# Reading the Interface of a Helical Minibinder on Hydroxymyristoyl-ACP Dehydratase

The target is a hydroxymyristoyl-ACP dehydratase from Bacteroidales; the sequence may be one domain of it.

Target sequence: MSMEDKVLARGEEIFSLIPQRPPMTMVDTLYSADETGGETGLTVLKDNVFCLGGQLIEPGLIEHSAQSAAAFAGYRYYLVGEKPHIGLIGEIKSFRIDRLPKEGESLRTRVEVEGEAMGMSLVRTETSVGGERIAGGLIKIFIVD

Starting binder, 80 residues: DKDDEESIKVIRKFLAGLRALQAAFLATKKMEDKDDKKGFLKKVYNAIIKIIEKIDDDKLVDEYKKIVKKMYKAMKKQLG

Structure prediction before any mutation:
């Protein structure tokens, strides 16, 4: 990423948006967010606790997607002039995996709001590697001040 | 297929266990004795391992135990 590429949150800045901490943090970047959607990232490091045999296994990919939804949902409050809020993973309602990412791959996860009600967001996710869709899901997120 | 719903249910339970382990780790910050912190974290870790061992899929049991162990070791290292 060049110095000219702005991101909305990276590294420890993610901790303002989700409660997960190392070694369980599965989002390293929030690239963009607007009223209805956003994009997160994760580079799959060799020492990621969910990496086995050179791959990020199924629970790790699902956790990445859930944390992406949470980070986005929490960040949306900043867009309307509030402080960012913490997004809590409430429920993984559905999930589909086409393939598992390999160690070293960089995930890009598109998130979109499908529905919302007082402190709760239903967020659809789609994860890609190099433009190839590899997974998607539907996550319920609760917001905490 | 018909096994997809059961697979997701198993993964949900596993991830809930990992979140419980992280919550236990964070709770140790309110404790003062390093041995008490490590003992508490170990109790939660052992409970999660017992739950994982009930999964009717030896490959998943092996994989999930490895993940919980890696998570537990990393948290224990942070305690000093």
């Amino acid at each position: 990423m060049s110095m000219e590429d702005k991101v909305l949150a990276r590294g420890e800045e993610i901790f303002s948006l989700i409660p997960q901490r190392p070694p369980m943090t599965m989002v390293d970047t929030l690239y963009s967010a607007d009223e209805t959607g956003g994009e997160t990232g994760l580079t799959v490091l060799k020492d990621n606790v969910f990496c086995l045999g050179g791959q990020l296994i199924e629970p790790g990919l699902i956790e990445h997607s859930a944390q992406s939804a949470a980070a986005f949902a929490g960040y949306r409050y900043y867009l309307v002039g509030e402080k960012p809020h913490i997004g809590l993973i409430g429920e993984i309602k559905s999930f589909r995996i086409d393939r598992l990412p390999k160690e070293g791959e960089s995930l890009r996860t598109r998130v979109e709001v499908e529905g919302e009600a007082m402190g709760m967001s239903l967020v659809r996710t789609e994860t890609s590697v190099g433009g190839e869709r590899i997974a998607g899901g539907l996550i319920k997120i609760f917001i905490v001040d | 297929d018909k096994d997809d719903e059961e697979s997701i249910k198993v993964i949900r339970k596993f991830l809930a266990g990992l979140r419980a382990l992280q919550a236990a780790f964070l709770a140790t910050k309110k404790m003062e004795d390093k041995d008490d912190k490590k003992g508490f974290l170990k109790k939660v870790y052992n409970a999660i391992i017992k739950i994982i061992e009930k999964i009717d899929d030896d490959k998943l049991v092996d994989e999930y135990k490895k993940i919980v162990k890696k998570m537990y070791k990393a948290m224990k290292k942070q305690l000093g």

The structures here are predicted, and so is every effect on binding: each verdict reflects how a structure prediction model scored the modelled interface, not a laboratory measurement.

## The middle helix and the ridge of helix 1

The first mutant carries a single replacement, Lys38Gln, in helix 2 of the binder. Lys38 has no lasting contact with the target. By the score, the mutant is level with the starting design, which remains the running best. Gln38 makes no lasting contact either; the only other change is that binder Leu26 now rests against target Arg21. A residue without target contact probably has little direct say in binding, which would fit the result.

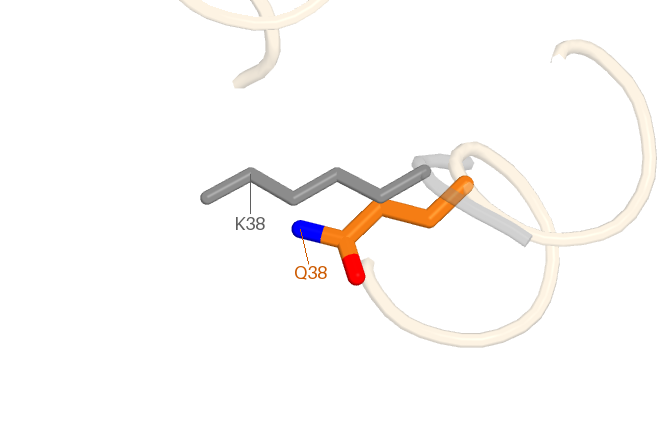
Lys38Gln in close-up, with the old side chain gray and the new one orange; no target residue, which would be blue, is close enough to be drawn. These views use one predicted model apiece and draw its polar contacts as dashes; the text goes by what most predictions agree on, which may be fewer bonds.

The next mutant combines Leu15Pro, Leu18Phe and Met75Val. Leu15 lies against target Phe50, Pro59 and Ile62, Leu18 against Met24 and Phe50, and Met75, on helix 3, against Pro23. The mutant is far inferior by the score, and the starting design stays the running best. The model no longer places any of the three new side chains with confidence, so their contacts cannot be read. Proline tends to disrupt a helix, which may be part of the trouble, though the three replacements are not separated.

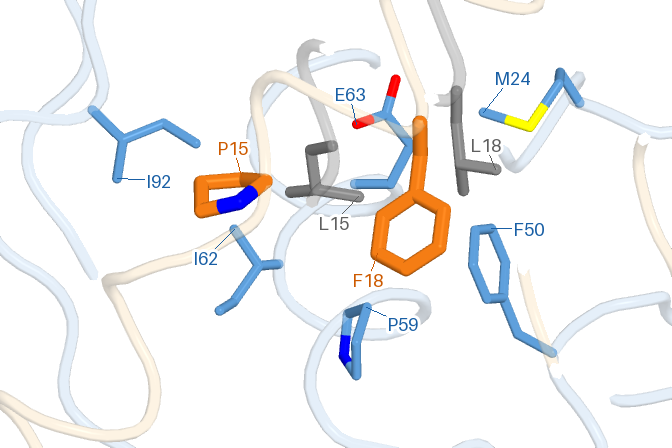
Leu15Pro and Leu18Phe in close-up, with target Met24, Phe50, Pro59, Ile62, Glu63 and Ile92 drawn.

Leu15 changes again in a mutant with Leu15Ala, Arg19Met and Lys66Leu. Arg19 sits against target Met24 and Ile89 and forms a salt bridge with target Glu63; Lys66, on helix 3, lies against Leu52. The result is a large predicted loss, and the running best is unchanged. Ala15 only grazes Ile62 and Glu63, Met19 keeps Ile89 alone, and Leu66 has no lasting contact. Hydrogen bonds from Gln22 and Lys70 to the target's backbone also disappear. Alanine is probably too small to fill the space leucine occupied, but the other two replacements may contribute.

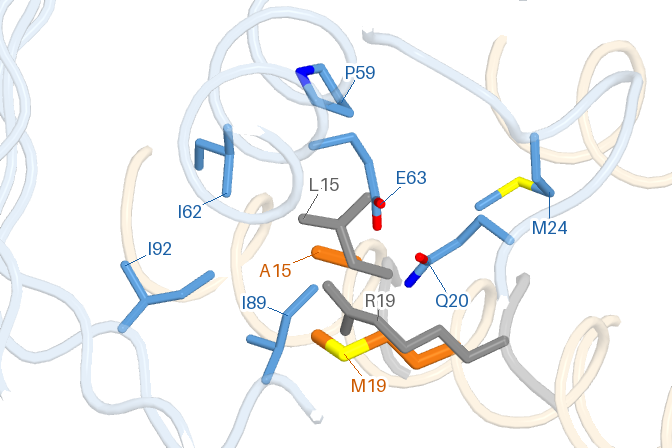
Leu15Ala and Arg19Met in close-up, with target Gln20, Met24, Pro59, Ile62, Glu63, Ile89 and Ile92 drawn.

## Helix 1 from end to end, and its neighbor helix 3

Three replacements spread along helix 1 come next: Ile8Trp, Ile11Phe and Gln22Asn. Ile8 just reaches target Phe95. Ile11 lies against Pro59 and Ile62. Gln22 rests on Gln20 and Met24, and its side chain hydrogen-bonds to the backbone of Arg21. By the score this mutant is far inferior, so the starting design is kept. Yet Trp8 gains contact with Ile62, Ile92, Ser94 and Phe95, and Phe11 adds Glu58. Asn22 keeps its hydrogen bond and Met24 but gives up Gln20. Elsewhere, Leu15 loses Phe50, while Arg12 and Lys70 each lose a backbone hydrogen bond. Perhaps the larger rings disturb their neighbors; in any case, more contact does not guarantee a better score.

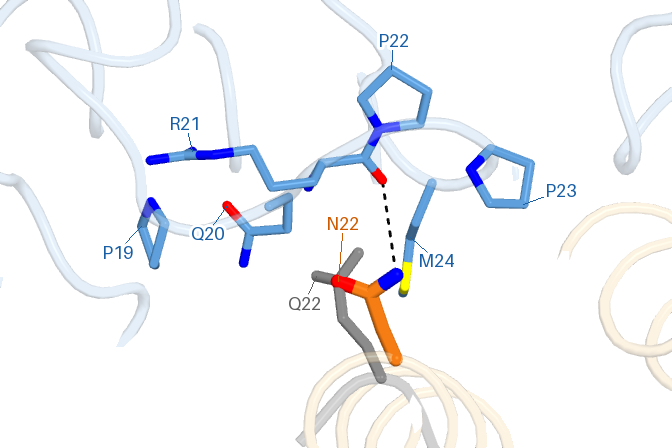
Gln22Asn in close-up, with target Pro19, Gln20, Arg21, Pro22, Pro23 and Met24 drawn.

Another mutant joins Arg19Trp to two changes on helix 3, Met71Leu and Gln78Val. Arg19 has the salt bridge and contacts already described, Met71 sits against target Pro23, Met24 and Val49, and the Gln78 side chain hydrogen-bonds to the backbone of Pro22. The predicted loss is large, and the running best stands. Trp19 touches Glu63 and Ile89 and hydrogen-bonds to Glu63, but the salt bridge and Met24 are gone. Leu71 keeps Pro23 and Val49. Val78 makes no lasting contact, as might be expected of a side chain that cannot hydrogen-bond. Which loss matters most is unresolved.

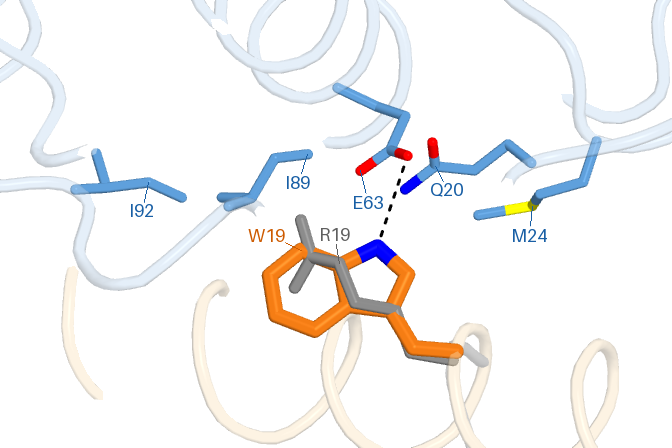
Arg19Trp in close-up, with target Gln20, Met24, Glu63, Ile89 and Ile92 drawn.

Polarity shifts at three places in the mutant with Phe14Arg, Glu63Tyr and Met71Gln. On the binder, Phe14 lies against target Pro59 and Glu63 against target Leu52; Met71 has the contacts just described. The outcome is far inferior by the score, leaving the starting design in place. None of the new side chains is positioned confidently. Placing charged or polar groups where Phe14 and Met71 met largely nonpolar surface is a plausible cause, but the trio cannot say which replacement weighs most.

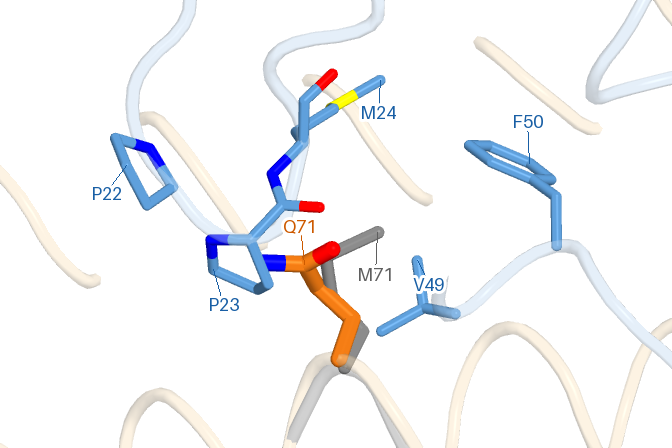
Met71Gln in close-up, laid onto the earlier design's pose, with target Pro22, Pro23, Met24, Val49 and Phe50 drawn.

## The acidic patch around target Glu58 and Glu63

Two acidic side chains enter helix 1 in Ile11Glu and Arg19Glu, together with Ala74His on helix 3. Ile11 rests on target Pro59 and Ile62, Arg19 pairs with target Glu63, and Ala74 touches Pro23. The mutant is inferior by the score, and the running best does not change. Glu11 now lies close to target Glu58, and Glu19 close to target Glu63, although Glu19 also hydrogen-bonds to Gln20 and keeps Met24. His74 still meets Pro23. Repulsion between like charges is the likeliest reading, with the effect of histidine left open.

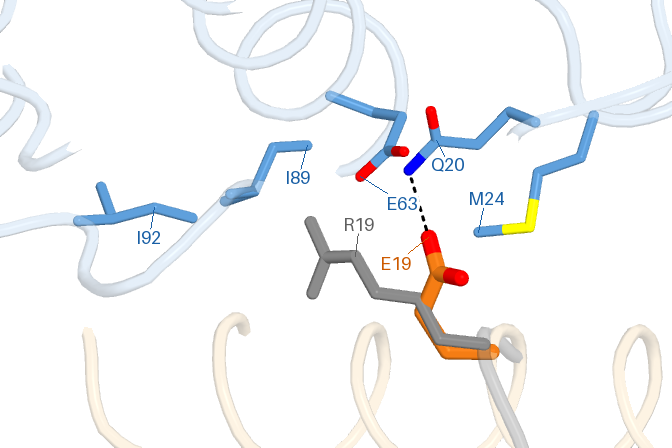
Arg19Glu in close-up, with target Gln20, Met24, Glu63, Ile89 and Ile92 drawn.

Ile11Glu returns, this time with Leu15Tyr and Tyr64Phe. Ile11 and Leu15 start from the contacts given earlier; on helix 3, Tyr64 lies against target Ile57 and Pro59. Here the predicted loss is large, and the starting design is retained. The whole pose shifts. Glu11 again sits near target Glu58, while Tyr15 touches Pro59, Ile62 and Glu63 and hydrogen-bonds to Glu63, but loses Phe50. Phe64 only brushes Ile57. Arg12 loses its hydrogen bonds to the target's backbone, and Leu18 loses Met24. Like charge at Glu58 may again contribute, though the set does not isolate it.

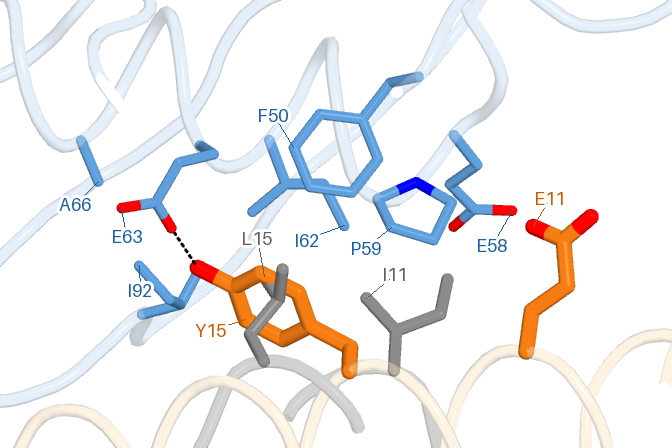
Leu15Tyr and Ile11Glu in close-up, with target Phe50, Glu58, Pro59, Ile62, Glu63, Ala66 and Ile92 drawn.

## The proline-rich loop and the backbone near Asn48

Gln22Tyr, Lys70Met and Met71Val appear together in the following mutant. The Lys70 side chain hydrogen-bonds to the target's backbone at Asn48, Val49 and Cys51 and rests on Val49; Gln22 and Met71 reach the loop around Pro23 and Met24. This mutant is far inferior by the score, and the running best remains. Tyr22 moves to Pro19, Gln20 and Arg21, with a hydrogen bond to the backbone of Pro19. Met70 keeps only Val49, and Val71 no longer meets Pro23. Methionine cannot replace lysine's hydrogen bonds, a probable cost, though not one isolated here.

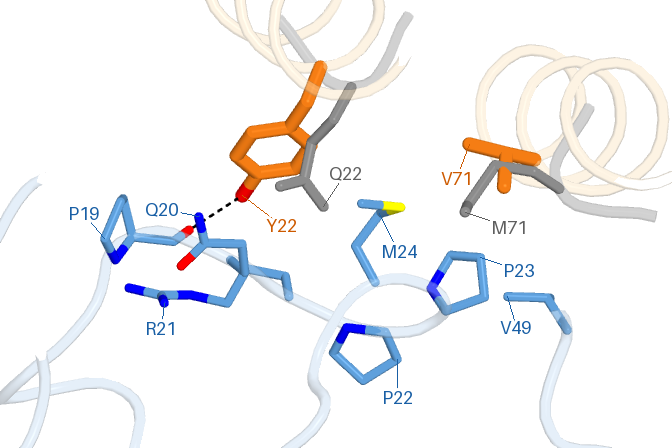
Gln22Tyr and Met71Val in close-up, with target Pro19, Gln20, Arg21, Pro22, Pro23, Met24 and Val49 drawn.

## The hydrophobic groove under Leu15

Leu15Phe, Glu63Met and Tyr64Phe make up the next set. Leu15 holds target Phe50, Pro59 and Ile62, binder Glu63 meets Leu52, and Tyr64 meets Ile57 and Pro59. The score gives a large predicted loss, so nothing is carried forward. Phe15 contacts Pro59, Ile62, Glu63 and Ile92, but not Phe50. Met63 shifts to Ile57 and Pro59, leaving Phe64 with Pro59 alone. Ile11, Gln22 and Ile67 each lose a contact too. The bulk of phenylalanine may fit this groove poorly, though the helix 3 changes could matter as much.

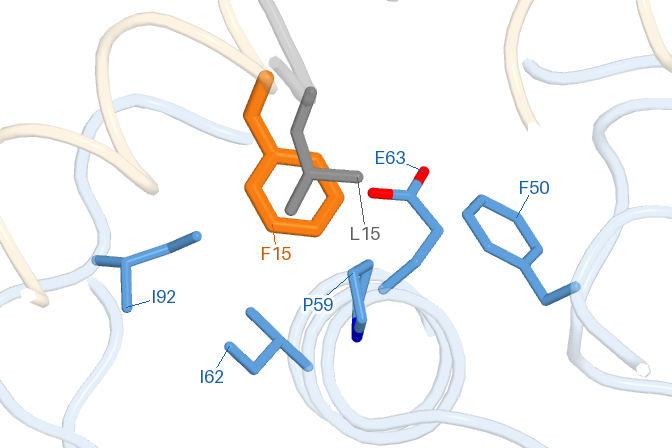
Leu15Phe in close-up, with target Phe50, Pro59, Ile62, Glu63 and Ile92 drawn.

Smaller trims follow in Ile11Val, Leu15Val and Glu63Asp. The old residues have the same contacts as before: Pro59 and Ile62 for Ile11, those two plus Phe50 for Leu15, and Leu52 for binder Glu63. This mutant is inferior by the score, and the running best is still the starting design. Val11 and Asp63 keep their contacts, but Val15 retains only Pro59. Met71 also lets go of Pro23 and Val49. Valine's shorter side chain probably leaves Leu15's space partly empty.

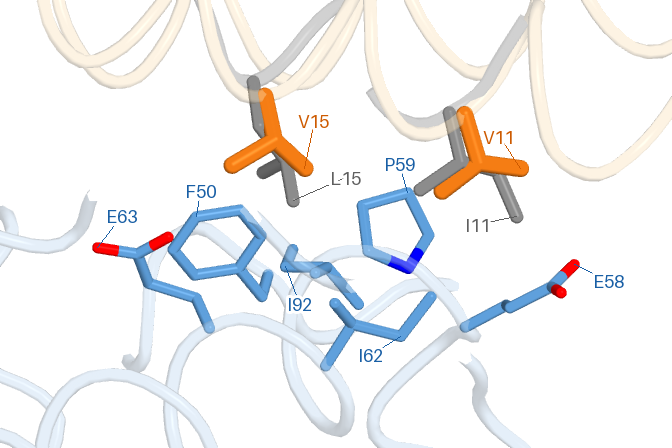
Leu15Val and Ile11Val in close-up, with target Phe50, Glu58, Pro59, Ile62, Glu63 and Ile92 drawn.

Three more replacements arrive together: Asp4Tyr, Arg19Asn and Ile67Val. Asp4, near the start of helix 1, has no lasting target contact. Arg19 has its salt bridge to target Glu63, and Ile67 on helix 3 lies against Phe50, Leu52 and Ile57. The mutant is superior by the score and becomes the running best, with all three changes carried forward. Tyr4 lightly touches Phe95 and Arg96, Asn19 hydrogen-bonds to Gln20, and Val67 trades Ile57 for Val49. The salt bridge is lost, as is one hydrogen bond from Lys70. These contacts do not explain the gain, nor does the set show which replacement supplies it.

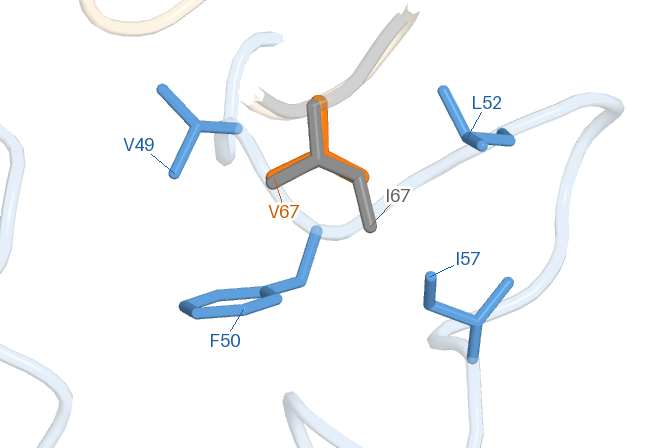
Ile67Val in close-up, with target Val49, Phe50, Leu52 and Ile57 drawn.

## Helix 3 over the loop, and the outward faces

On this new background come Ile8Val, Tyr64Met and Met75Leu. Ile8 barely reaches target Ser94, Tyr64 lies against Ile57 and Pro59, and Met75 rests on Pro23. The score marks a predicted loss, and the running best holds. Val8 just meets Ile92, and Leu75 keeps Pro23, but Met64 has no lasting contact. Arg12 also loses its hydrogen bond to the backbone of Ile92. Losing the aromatic ring at position 64 is a reasonable suspect, not a proven one.

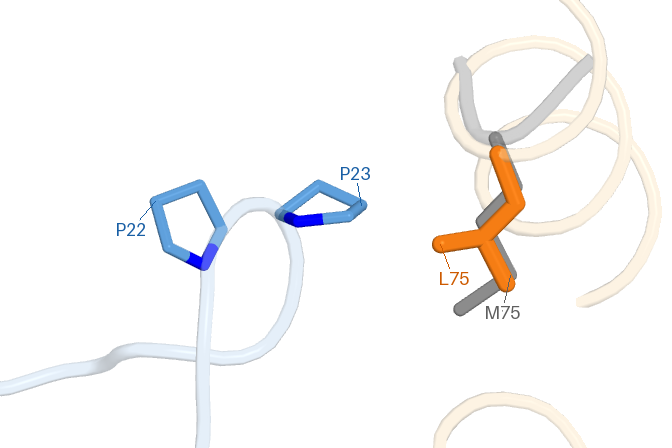
Met75Leu in close-up, with target Pro22 and Pro23 drawn.

The next mutant brings Ala16Asn, Val68Ala and Met71Leu. Neither Ala16 nor Val68 has a lasting target contact, while Met71 meets Pro23, Met24 and Val49. By the score there is no clear difference, and the running best stays as it is. The Asn16 side chain hydrogen-bonds to the backbone of Ile89, Ala68 remains without contact, and Leu71 loses Val49. Asn19 gains a hydrogen bond to target Glu63, whereas Arg12 loses its bond to Ile92 and Met75 loses Pro23. Gains and losses may offset one another.

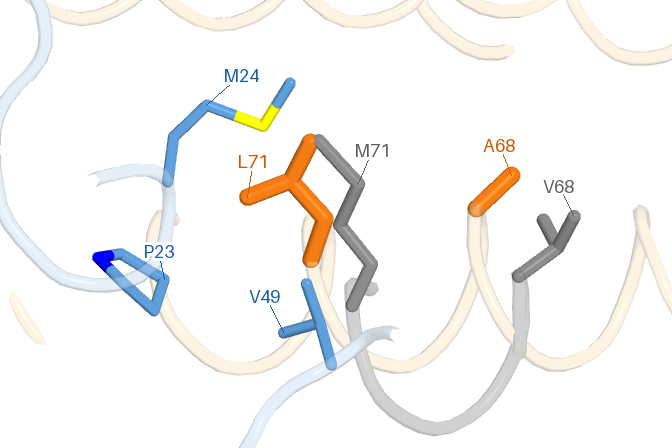
Met71Leu and Val68Ala in close-up, with target Pro23, Met24 and Val49 drawn.

A lone replacement, Glu5His, falls on helix 1 at a point where Glu5 has no lasting contact with the target. The mutant ranks about even with the running best, which is kept. His5 finds no lasting contact, and the one other difference is Gln22 touching Arg21. As with Lys38, the lack of target contact probably explains the small effect.

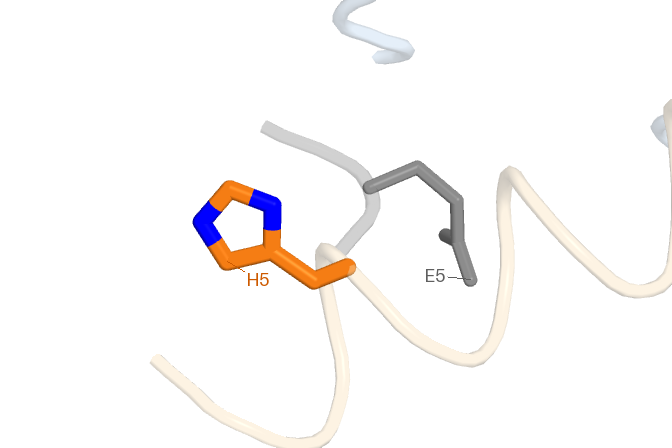
Glu5His in close-up, with the old binder laid onto the new pose; no target residue is close enough to be drawn.

## The strand edge from Ile89 to Arg96

Tyr4Phe, Arg12Phe and Phe14Ile alter three points on helix 1. Tyr4 grazes target Phe95 and Arg96, the Arg12 side chain hydrogen-bonds to the backbone of Ile92, and Phe14 lies against Pro59. The mutant is inferior by the score, so the running best is retained. Phe4 actually gains contact with Lys93, Ser94 and Phe95, and Phe12 rests on Ile92, but Ile14 has no lasting contact. Leu15 also loses Ile62. Phenylalanine at position 12 cannot make arginine's hydrogen bond, which may outweigh the added contact.

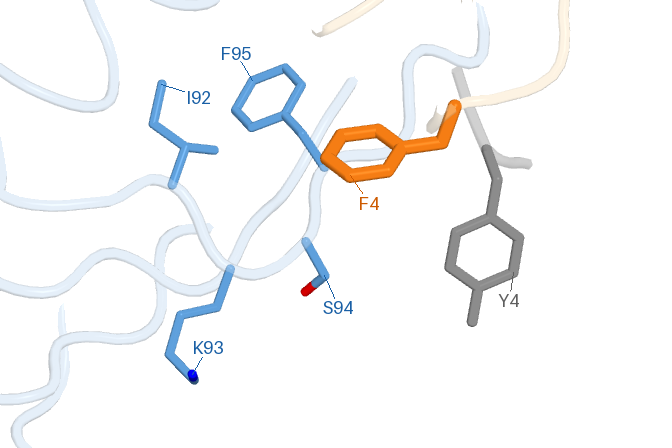
Tyr4Phe in close-up, with the old binder laid onto the new pose and target Ile92, Lys93, Ser94 and Phe95 drawn.

Both helices change in Leu15Met, Leu26Lys and Met71Gly. Leu15 touches target Phe50, Pro59, Ile62 and Glu63; Leu26, toward the end of helix 1, touches Arg21; Met71 holds Pro23, Met24 and Val49. A predicted loss follows, without any change to the running best. Met15 keeps Phe50 and Glu63, Lys26 has no lasting contact, and Gly71 only skims Pro23 and Val49. Glycine has no side chain to fill Met71's place, a likely contributor, though the other two changes may share the blame.

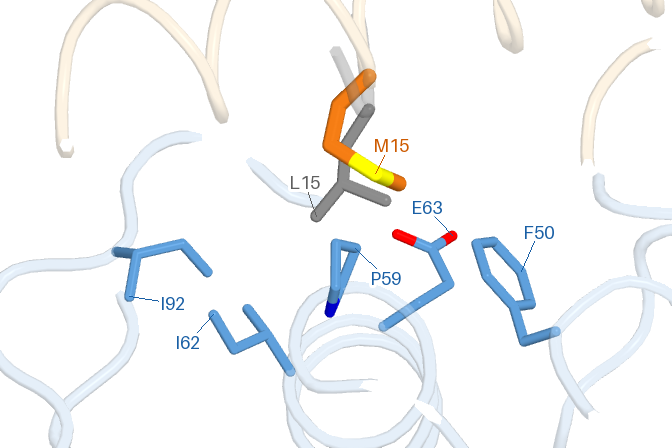
Leu15Met in close-up, with target Phe50, Pro59, Ile62, Glu63 and Ile92 drawn.

## Position 22, then the start of helix 1

Gln22Asp stands alone in its mutant. Gln22 rests on target Gln20 and Met24, and its side chain hydrogen-bonds to the backbone of Arg21. The mutant is superior by the score and becomes the running best; because nothing else changes, the predicted gain belongs to this replacement. Asp22 keeps the hydrogen bond and Met24 while giving up Gln20, and binder Glu63 loses Leu52. Contacts alone do not account for the gain, but a negative charge near positively charged Arg21 may help.

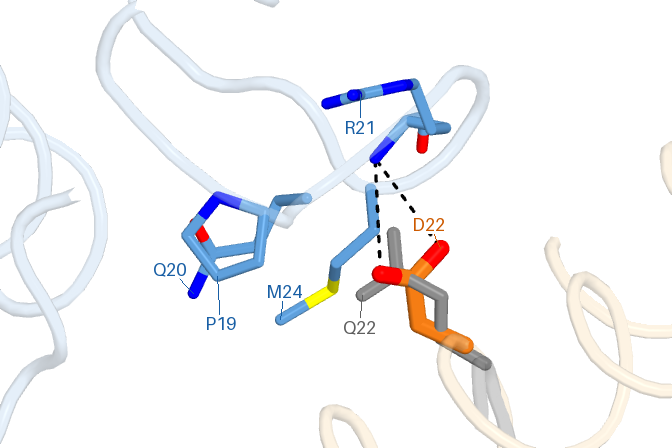
Gln22Asp in close-up, with target Pro19, Gln20, Arg21 and Met24 drawn.

Ser7Phe, Ile8Leu and a second use of Ala16Asn form the next mutant. Ser7 and Ala16 lack lasting target contacts, and Ile8 lies against Ser94 and Phe95. By the score it is superior, a predicted gain that makes it the running best with all three replacements included. Phe7 rests on Glu58, Leu8 on Ile92, and Asn16 on Leu88 while hydrogen-bonding to the backbone of Ile89. Arg12 and Leu15 now reach Ile89, and Arg12 also reaches Gly90, though Arg12 and Asp22 each lose a backbone hydrogen bond. Extra contact along the strand edge may help, but the three contributions remain tangled.

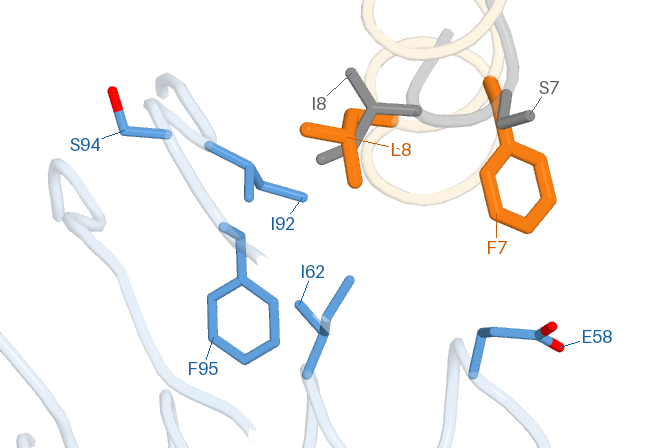
Ile8Leu and Ser7Phe in close-up, with target Glu58, Ile62, Ile92, Ser94 and Phe95 drawn.

That last mutant is the overall best, and it is far superior to the starting design by the score. It combines Asp4Tyr, Ser7Phe, Ile8Leu, Ala16Asn, Arg19Asn, Gln22Asp and Ile67Val.

Final binder: DKDYEEFLKVIRKFLNGLNALDAAFLATKKMEDKDDKKGFLKKVYNAIIKIIEKIDDDKLVDEYKKVVKKMYKAMKKQLG

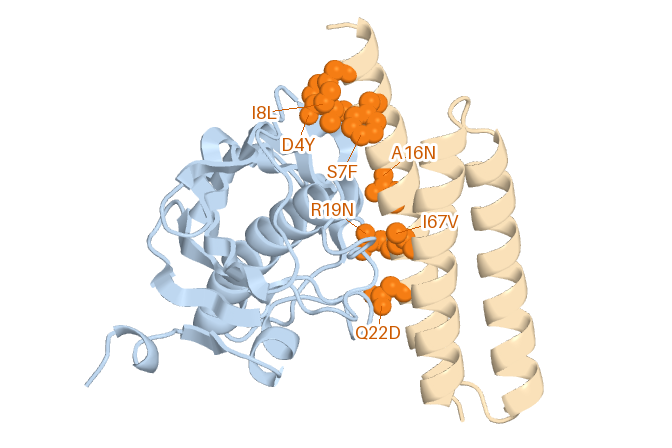
The whole final complex, with the target pale blue, the binder pale orange and the side chains that differ from the start shown as orange spheres.

## What this target wants from a binder

The predictions favor a nonpolar ridge on helix 1. Leu15 is its center, reaching target Phe50, Pro59 and Ile62; every replacement tried there, smaller or larger, sits in a losing mutant, though never alone. Ile11 and Phe14 support it, with the same caution. Acidic residues at position 11 are best avoided, since target Glu58 is close.

Around that ridge, the predictions favor polar groups in particular places. Asp22 near Arg21 has the clearest support, because it was tried alone. Asn19 and Asn16 belong to winning sets, as do Tyr4, Phe7 and Leu8, but their separate effects are unknown. Arg12 is worth keeping provisionally, as its only replacement, phenylalanine, came in a losing set.

On helix 3, the favored pattern is Lys70 for the backbone near Asn48, Tyr64 against Ile57 and Pro59, Val67 near Phe50, and a nonpolar side chain at position 71 over Pro23 and Met24. Methionine is the safest choice at 71; leucine appears in one level mutant and one losing one, while glutamine, valine and glycine appear only in losing ones. Lys38 and Glu5, which lack lasting contact, look tolerant of the single changes tried. Across the whole interface, the predictions reward fit and suitable charge more reliably than sheer bulk.